Engineer: The target is a nuclear transport factor 2 family protein from Bacteroidota: MVKFACKTTCGNAPKKRFLLEFNKAFAEVVIDFMINSVSDNFEWVLVGDKSIQGKENFKAALETMKAYPSKEMILMNIITHGREAAVQGQLLLNDGSRYSFADIYTFTNAKGTEISRLVSHVIKLE

The starting binder is a nanobody: QVQLVESGGGLVQAGGSLRLSCVVSGSISSSQHMGWYRQAPGKQRELVAAIIRDGDTYYVDSVKGRFTISKDNAKKTVYLQMNSLKPEDTADYFCNLVLDPLLLRFVWGQGTQVTVSS

Predicted structure:
Amino acid sequence: MVKFACKTTCGNAPKKRFLLEFNKAFAEVVIDFMINSVSDNFEWVLVGDKSIQGKENFKAALETMKAYPSKEMILMNIITHGREAAVQGQLLLNDGSRYSFADIYTFTNAKGTEISRLVSHVIKLE
Amino acid sequence: QVQLVESGGGLVQAGGSLRLSCVVSGSISSSQHMGWYRQAPGKQRELVAAIIRDGDTYYVDSVKGRFTISKDNAKKTVYLQMNSLKPEDTADYFCNLVLDPLLLRFVWGQGTQVTVSS
């Protein structure tokens, strides 16, 4: 069971609530929810490392992440505007490694329940 | 500069067994995770098994009960014991070292071919 916390106003708007649920699903590796939340041509950019293109490759990445489970996720900021959003937080894995992230989301439309692009800025903390 | 060298692949009849080895050379932290992946022709490379620091293991459903991942820290070697092999296990098998699991940053070996005939 992943400990999950949100230190901001996470539930006041549908788009913010979706992003909270998307990040929680990422930490819990709820693959079906994650896959259904992205477009057919979804792109996940891990800045400085690689780009993951499409649902099939995204699913494979998530299946790999099941081997390295999370212990705790803290969302610190969720900001939305139009078809774009940003989520900032931290993730602690069961292996004790800790990461800080700031992710930029692009939705397929302004209603914001389908993601076309995710740009992740991730820094491993000591 | 870490290098991974796999060995132990080959041709085997269905129902048979193989043991793959992955020798790590260079500097390595004892706390790093390692794993085995496979890639069949025309398919994506997929996780088969991982060994976590402290010896915990993870297996995908298709190999549970048939494959066993283990490691020998003194020899810097990770093994994959594959039993009850099926033709669908035919693939190139790759060992990896996990640098950053969240970033999907790995070091890969060159692979070893496993072919399971019916």

Where do they meet?

Analyst: The nanobody's CDR3 lies between the target's helix around Thr64, its loop residue Tyr68 and strands bearing Leu91, Tyr99 and Val122. CDR1, CDR2 and the framework add surrounding contacts. Numbering is sequential along each chain, rather than by an antibody scheme. All structures, and all gains or losses in binding, are computed rather than measured.

Engineer: What do the binder mutations p.Leu103Met and p.Arg105Lys do in CDR3?

Analyst: Predicted binding is essentially unchanged. Met103 keeps the target's Val122 and adds Leu46, while Lys105 touches its Asp49 without arginine's salt bridge. The starting design remains the incumbent.

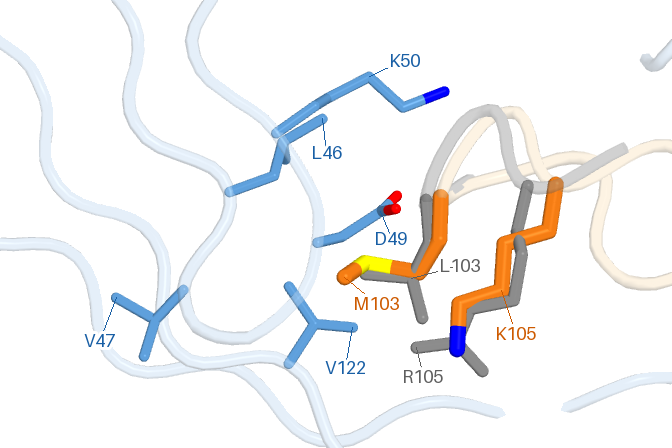
Mutations p.Leu103Met and p.Arg105Lys near target Leu46, Asp49 and Val122, with old side chains gray, new ones orange and target residues blue. Only one of the repeated predictions is pictured each time, with dashes for its possible hydrogen bonds; the description keeps to bonds found in a majority of the models.

Engineer: And p.Leu99Tyr with p.Leu102Gly?

Analyst: The calculation strongly disfavors them. Leu102 packs against the target's Phe26, Leu91 and Tyr99; glycine offers only a backbone hydrogen bond to that tyrosine, probably leaving a hydrophobic patch unfilled. The binder's new Tyr99 finds no lasting partner.

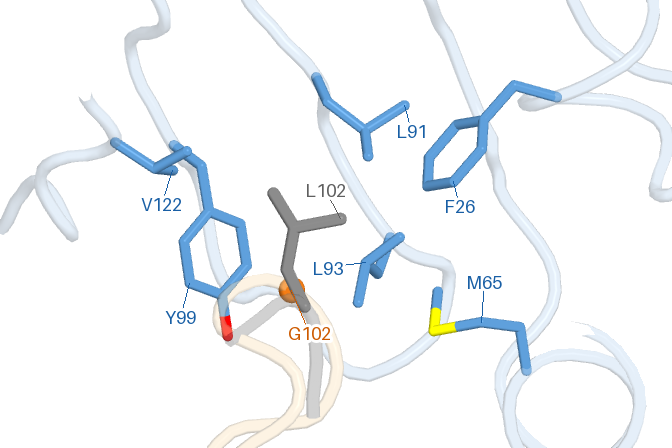
Mutation p.Leu102Gly with target Phe26, Leu91 and Tyr99.

Engineer: What about p.Ile52Trp and p.Arg53Lys in CDR2, plus p.Arg105Tyr?

Analyst: Predicted binding is reduced. Trp52 extends beyond the target's Tyr68 to Ala67 and Pro69. However, Lys53 loses the hydrogen bond to the target's Asp95 backbone and Tyr105 loses the Asp49 salt bridge, which may outweigh that packing.

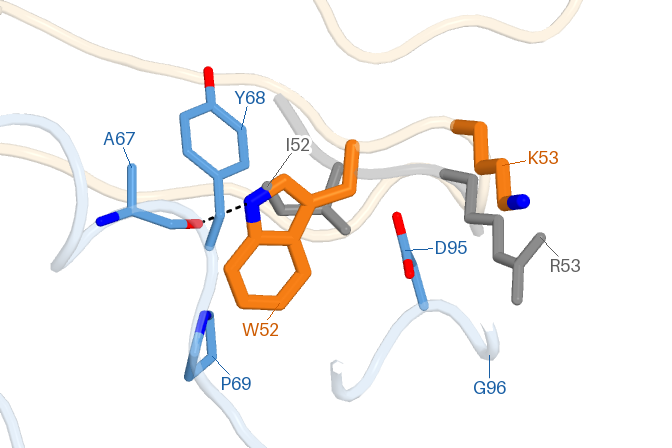
Mutations p.Ile52Trp and p.Arg53Lys with target Ala67, Tyr68, Pro69 and Asp95.

Engineer: How do p.Asp100Glu, p.Leu104Tyr and p.Phe106Arg fare?

Analyst: They are predicted to be highly deleterious, and the binder cannot be placed reliably. The original residues engage the target's Tyr99, Lys50 and Thr64, respectively, but no single mutation can be blamed.

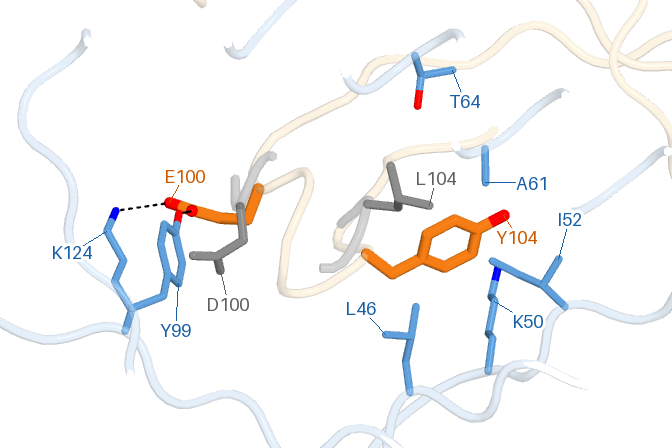
Mutations p.Leu104Tyr and p.Asp100Glu with target Lys50, Ala61 and Tyr99.

Engineer: Take p.Ala50Gln and p.Tyr58Glu in CDR2, with p.Phe106Gln.

Analyst: Predicted binding falls sharply, with no trustworthy complex. Tyr58 normally rests on the target's Lys66 and Ala67, and Phe106 on its Thr64. Flexible polar chains may be poor substitutes for those rings.

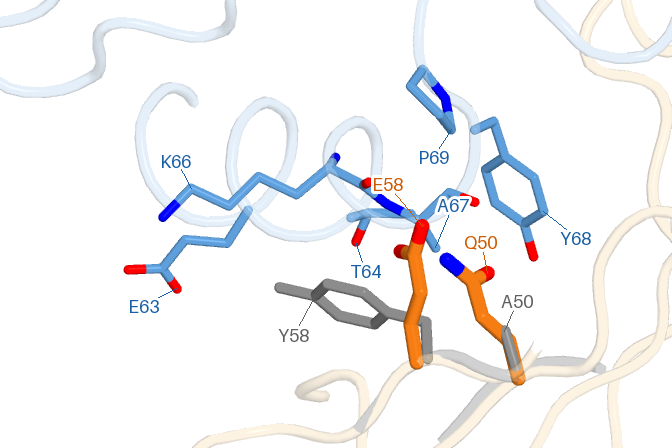
Mutations p.Tyr58Glu and p.Ala50Gln, laid onto the earlier design's pose, with target Lys66, Ala67 and Tyr68.

Engineer: What of p.Pro101Val, p.Leu103Tyr and p.Leu104Tyr?

Analyst: This design is heavily disfavored, its placement uncertain. It removes the proline lying against the target's Tyr68 and Leu93 while enlarging both leucines, so lost rigidity and crowding are both possible causes.

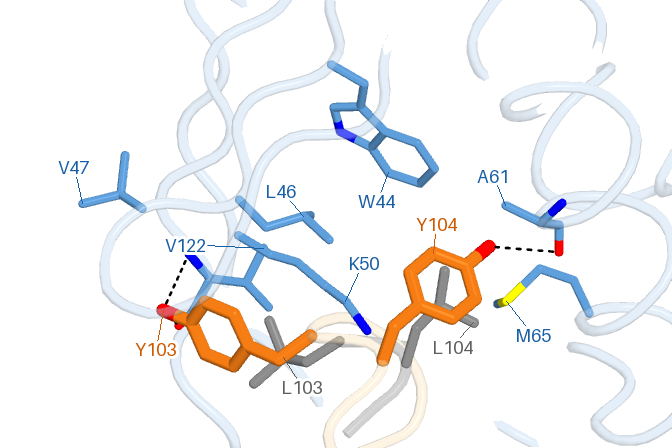
Mutations p.Leu104Tyr and p.Leu103Tyr with target Leu46, Met65 and Val122.

Engineer: And p.Ala50Phe with p.Leu99Gln?

Analyst: Predicted binding is greatly reduced, and no dependable arrangement emerges. Ala50 only grazes the target's Ala67 and Tyr68, and Leu99 its Lys124. Those contacts explain little, though position 50 may lack room for a ring.

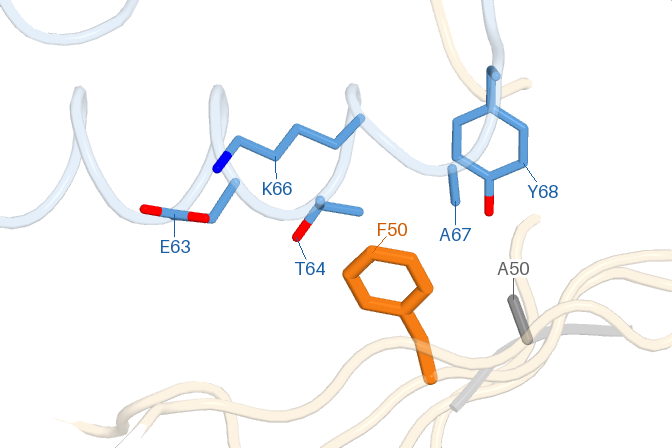
Mutation p.Ala50Phe with target Thr64, Ala67 and Tyr68.

Engineer: What happens with p.Ile52Pro, p.Leu102Ile and p.Phe106Tyr?

Analyst: Predicted binding improves, and this design becomes the incumbent. Pro52 stays on the target's Tyr68. Ile102 trades the target's Phe26 for Leu93, keeping Leu91 and Tyr99. Tyr106 hydrogen-bonds to the target's Thr64, which phenylalanine's side chain cannot do. Any of them could contribute.

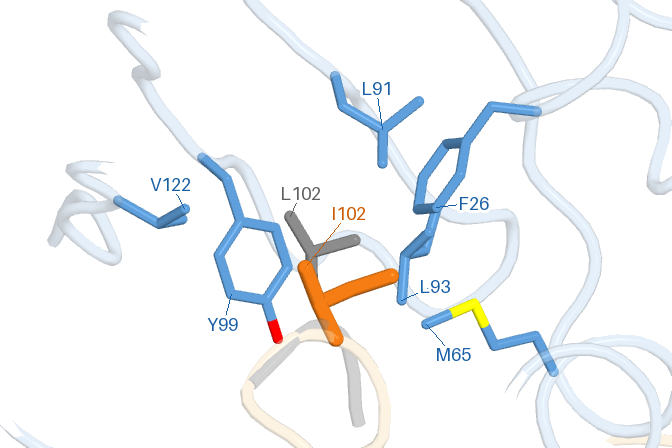
Mutation p.Leu102Ile with target Phe26, Leu91, Leu93 and Tyr99.

Engineer: On that background, what about p.Met34Ala in CDR1, p.Asp56Ser in CDR2 and p.Leu103Arg?

Analyst: The calculation favors them, so they carry forward into a new incumbent. Arg103 lies against the target's Val122 as leucine does, presumably using its aliphatic stem. Position 34 still only brushes the target's Tyr68, and 56 has no regular partner. The contacts leave the gain unexplained.

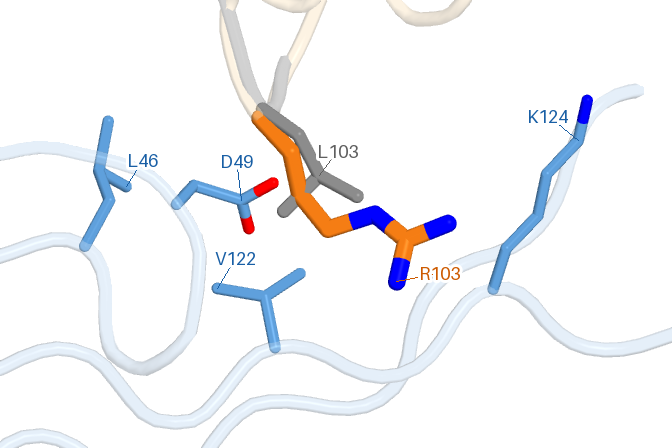
Mutation p.Leu103Arg with target Asp49, Val122 and Lys124.

Engineer: How about p.Val98Ala, p.Leu104Ile and p.Arg105Tyr, all in CDR3?

Analyst: They are predicted to be deleterious. The smaller Ala98 still meets the target's Tyr68, and Ile104 keeps leucine's partners. Tyr105 gives up the target's Asp49, but Arg103 takes over that salt bridge, so the cause is unclear.

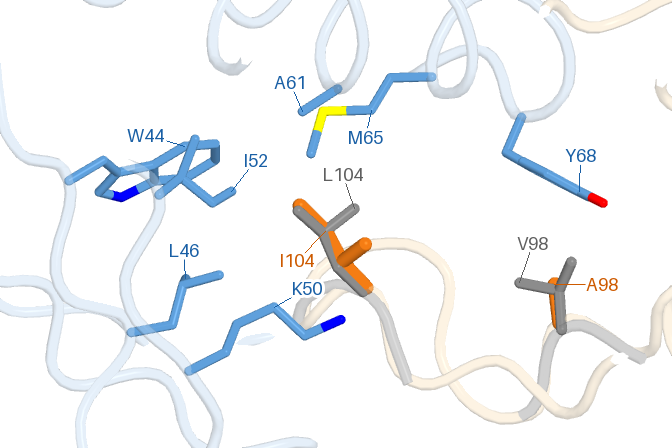
Mutations p.Leu104Ile and p.Val98Ala with target Trp44, Leu46, Met65 and Tyr68.

Engineer: And p.Ile102Tyr with p.Arg105Ile?

Analyst: The pair is neutral in the prediction, so the incumbent stays. Tyr102 leaves the target's Leu93 but reaches Phe26 and Val122, suggesting room for a ring. Ile105 drops the Asp49 salt bridge, which seems dispensable here, though the effects could cancel.

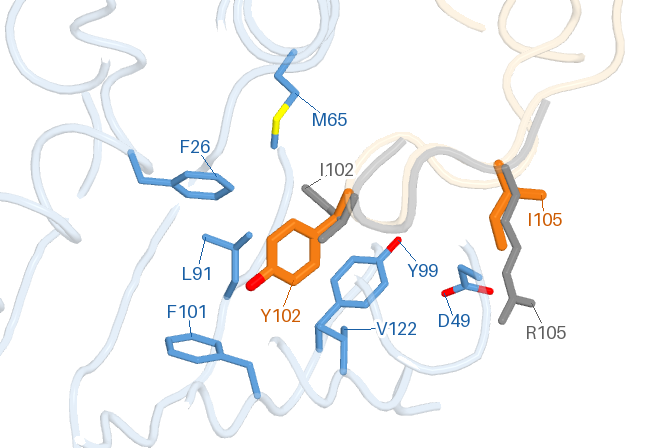
Mutations p.Ile102Tyr and p.Arg105Ile with target Phe26, Asp49, Leu91 and Val122.

Engineer: What do p.Tyr58Asn, p.Pro101Val and p.Ile102Leu give?

Analyst: A large drop in predicted binding. Val101 and Leu102 both pick up contacts, but Asn58 loses the target's Lys66 and scarcely reaches Ala67. Losing that aromatic face, or proline's constraint on the loop, may be responsible.

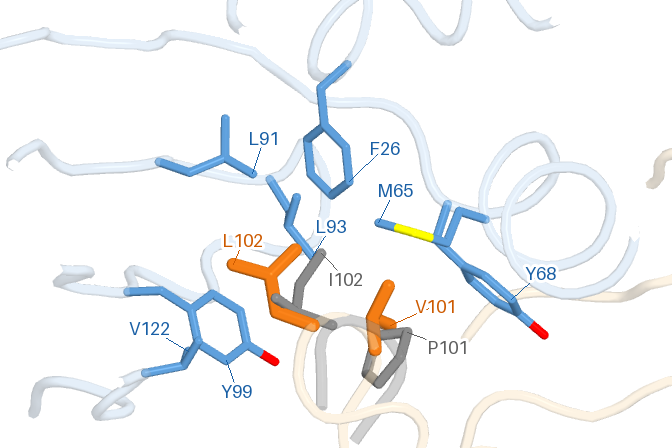
Mutations p.Ile102Leu and p.Pro101Val with target Phe26, Tyr68, Leu93 and Tyr99.

Engineer: And p.Ala34Ser, p.Pro101Leu and p.Ile102Leu?

Analyst: These are disfavored by the calculation. Ser34 remains marginal and Leu102 keeps isoleucine's partners. Leu101 adds the target's Leu93 and a backbone hydrogen bond to its Tyr99, while the binder's Tyr106 loses its bond to Thr64. Proline's shape may matter more than extra contacts.

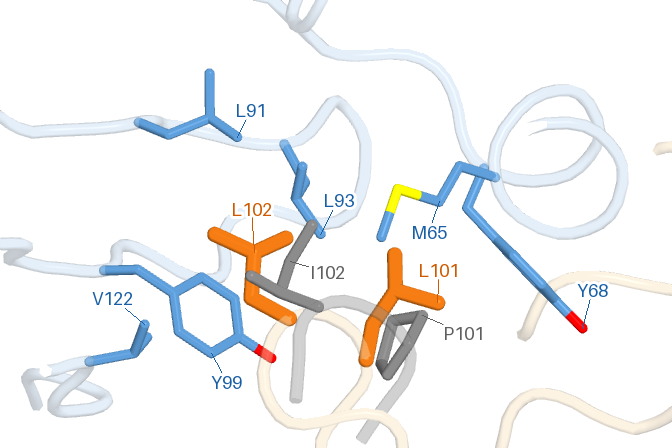
Mutations p.Ile102Leu and p.Pro101Leu with target Tyr68, Leu91, Leu93 and Tyr99.

Engineer: What about p.Tyr58Phe with p.Leu104Tyr?

Analyst: Predicted binding holds about level, leaving the incumbent in place. Phe58 preserves packing on the target's Lys66 and Ala67, suggesting the ring matters more than the hydroxyl. Tyr104 retains the target's Trp44, Leu46, Lys50 and Met65, adds Ile52 and hydrogen-bonds to the Ala61 backbone. Tyrosine can therefore fit here, at least in this background.

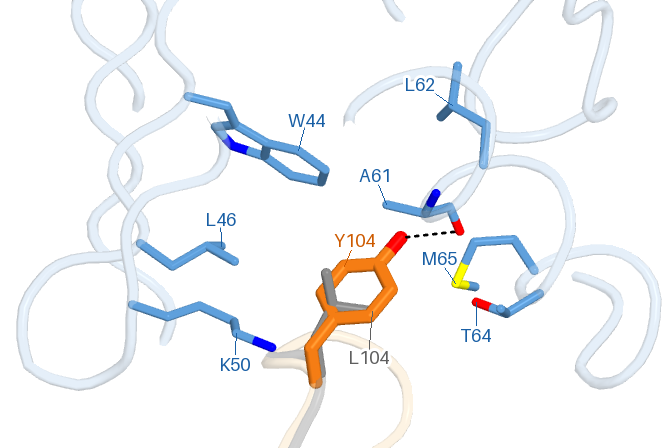
Mutation p.Leu104Tyr with target Trp44, Leu46, Ala61 and Met65.

Engineer: Consider p.Ile102Ser, p.Arg103Phe and p.Leu104Asp.

Analyst: The calculation disfavors them severely and yields no credible complex. Ile102 and Leu104 cover largely hydrophobic target surface, including Leu91 and Met65, which a small polar residue and a carboxylate probably suit poorly. The part played by Phe103 is unresolved.

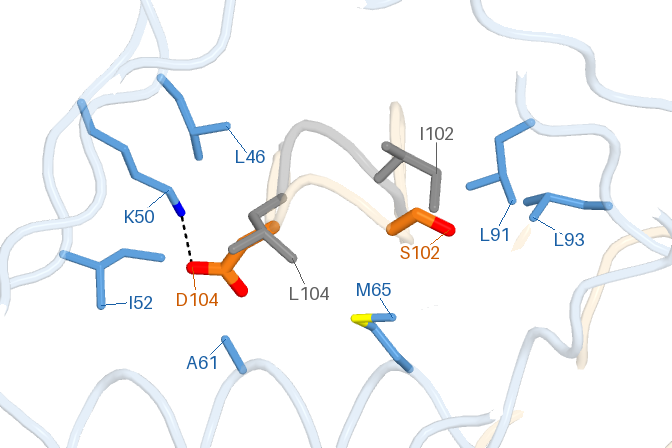
Mutations p.Leu104Asp and p.Ile102Ser with target Leu46, Met65, Leu91 and Leu93.

Engineer: What about p.Ser31Thr and p.Gln32Phe in CDR1?

Analyst: They are predicted to be beneficial and join the incumbent. Neither position contacts the target consistently, before or after. An effect on loop shape is conceivable, but the contacts offer no explanation.

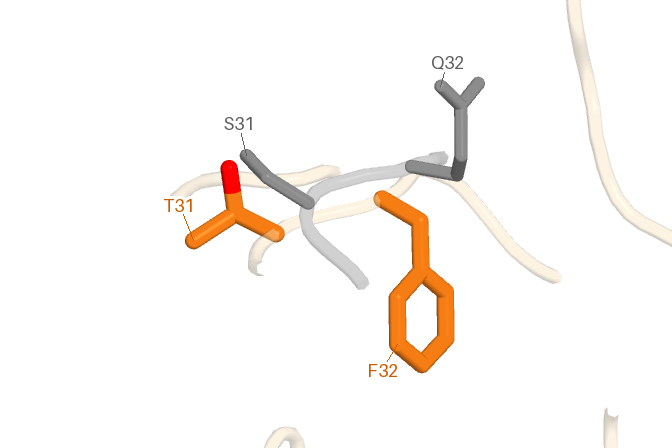
Mutations p.Ser31Thr and p.Gln32Phe, with no target residue close enough to draw.

Engineer: And p.Tyr58Glu with p.Pro101Arg?

Analyst: Predicted binding is much reduced, with no reliable placement. In the incumbent, Tyr58 hydrogen-bonds to the target's Glu63, which a glutamate might repel. Arg101 also replaces the compact ring against the target's Tyr68 with a long, charged chain.

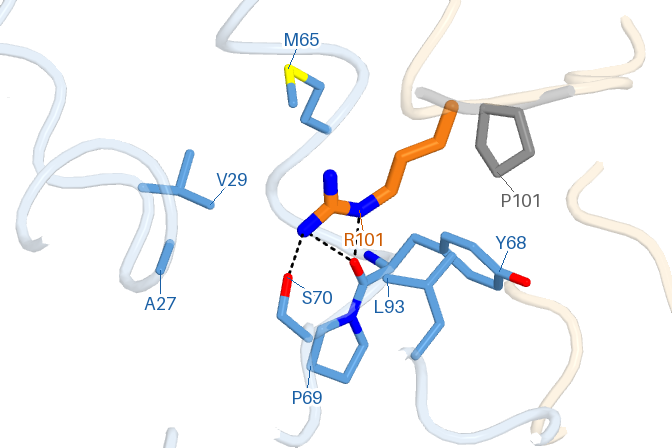
Mutation p.Pro101Arg with target Met65, Tyr68 and Leu93.

Engineer: Which design is best overall?

Analyst: The incumbent, carrying p.Ser31Thr, p.Gln32Phe, p.Met34Ala, p.Ile52Pro, p.Asp56Ser, p.Leu102Ile, p.Leu103Arg and p.Phe106Tyr. Its predicted binding is far better than the starting design's, and its interface is modelled with confidence.

Its sequence is: QVQLVESGGGLVQAGGSLRLSCVVSGSISSTFHAGWYRQAPGKQRELVAAIPRDGSTYYVDSVKGRFTISKDNAKKTVYLQMNSLKPEDTADYFCNLVLDPIRLRYVWGQGTQVTVSS

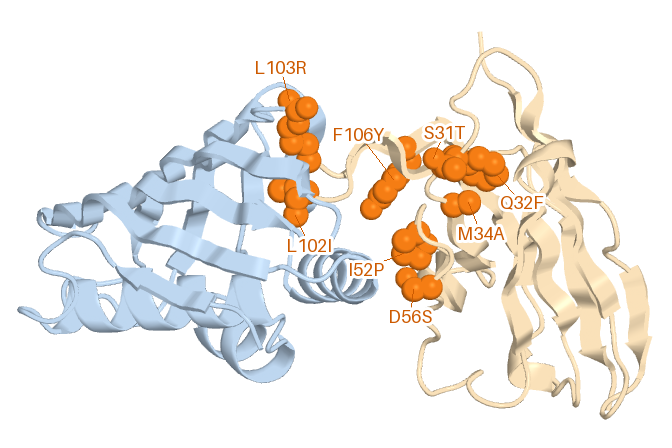
The whole final complex, target pale blue and binder pale orange, with side chains that differ from the start as orange spheres.

Engineer: So what does this target want from a binder?

Analyst: The predictions favor substantial hydrophobic side chains in CDR3: isoleucine or tyrosine at 102 against the target's Leu91 and Tyr99, and leucine or tyrosine at 104 against its Leu46 and Met65. They favor surrounding the target's Tyr68 with the binder's His33, Pro52, Val98 and Pro101, and keeping an aromatic ring at 58 over the target's Lys66 and Ala67.

The best design also hydrogen-bonds through His33, Asp100 and Tyr106 to the target's Asp95, Tyr99 and Thr64, respectively. Position 103 accepts leucine, methionine or arginine against the target's Val122, and the salt bridge from 105 appears negotiable.

The predictions argue against replacing Pro101, removing the ring at 58, enlarging Ala50, placing tyrosine at 105, or using glycine or small polar residues in the hydrophobic positions 102 and 104. Because every mutation comes with others, these preferences remain inferences from combinations.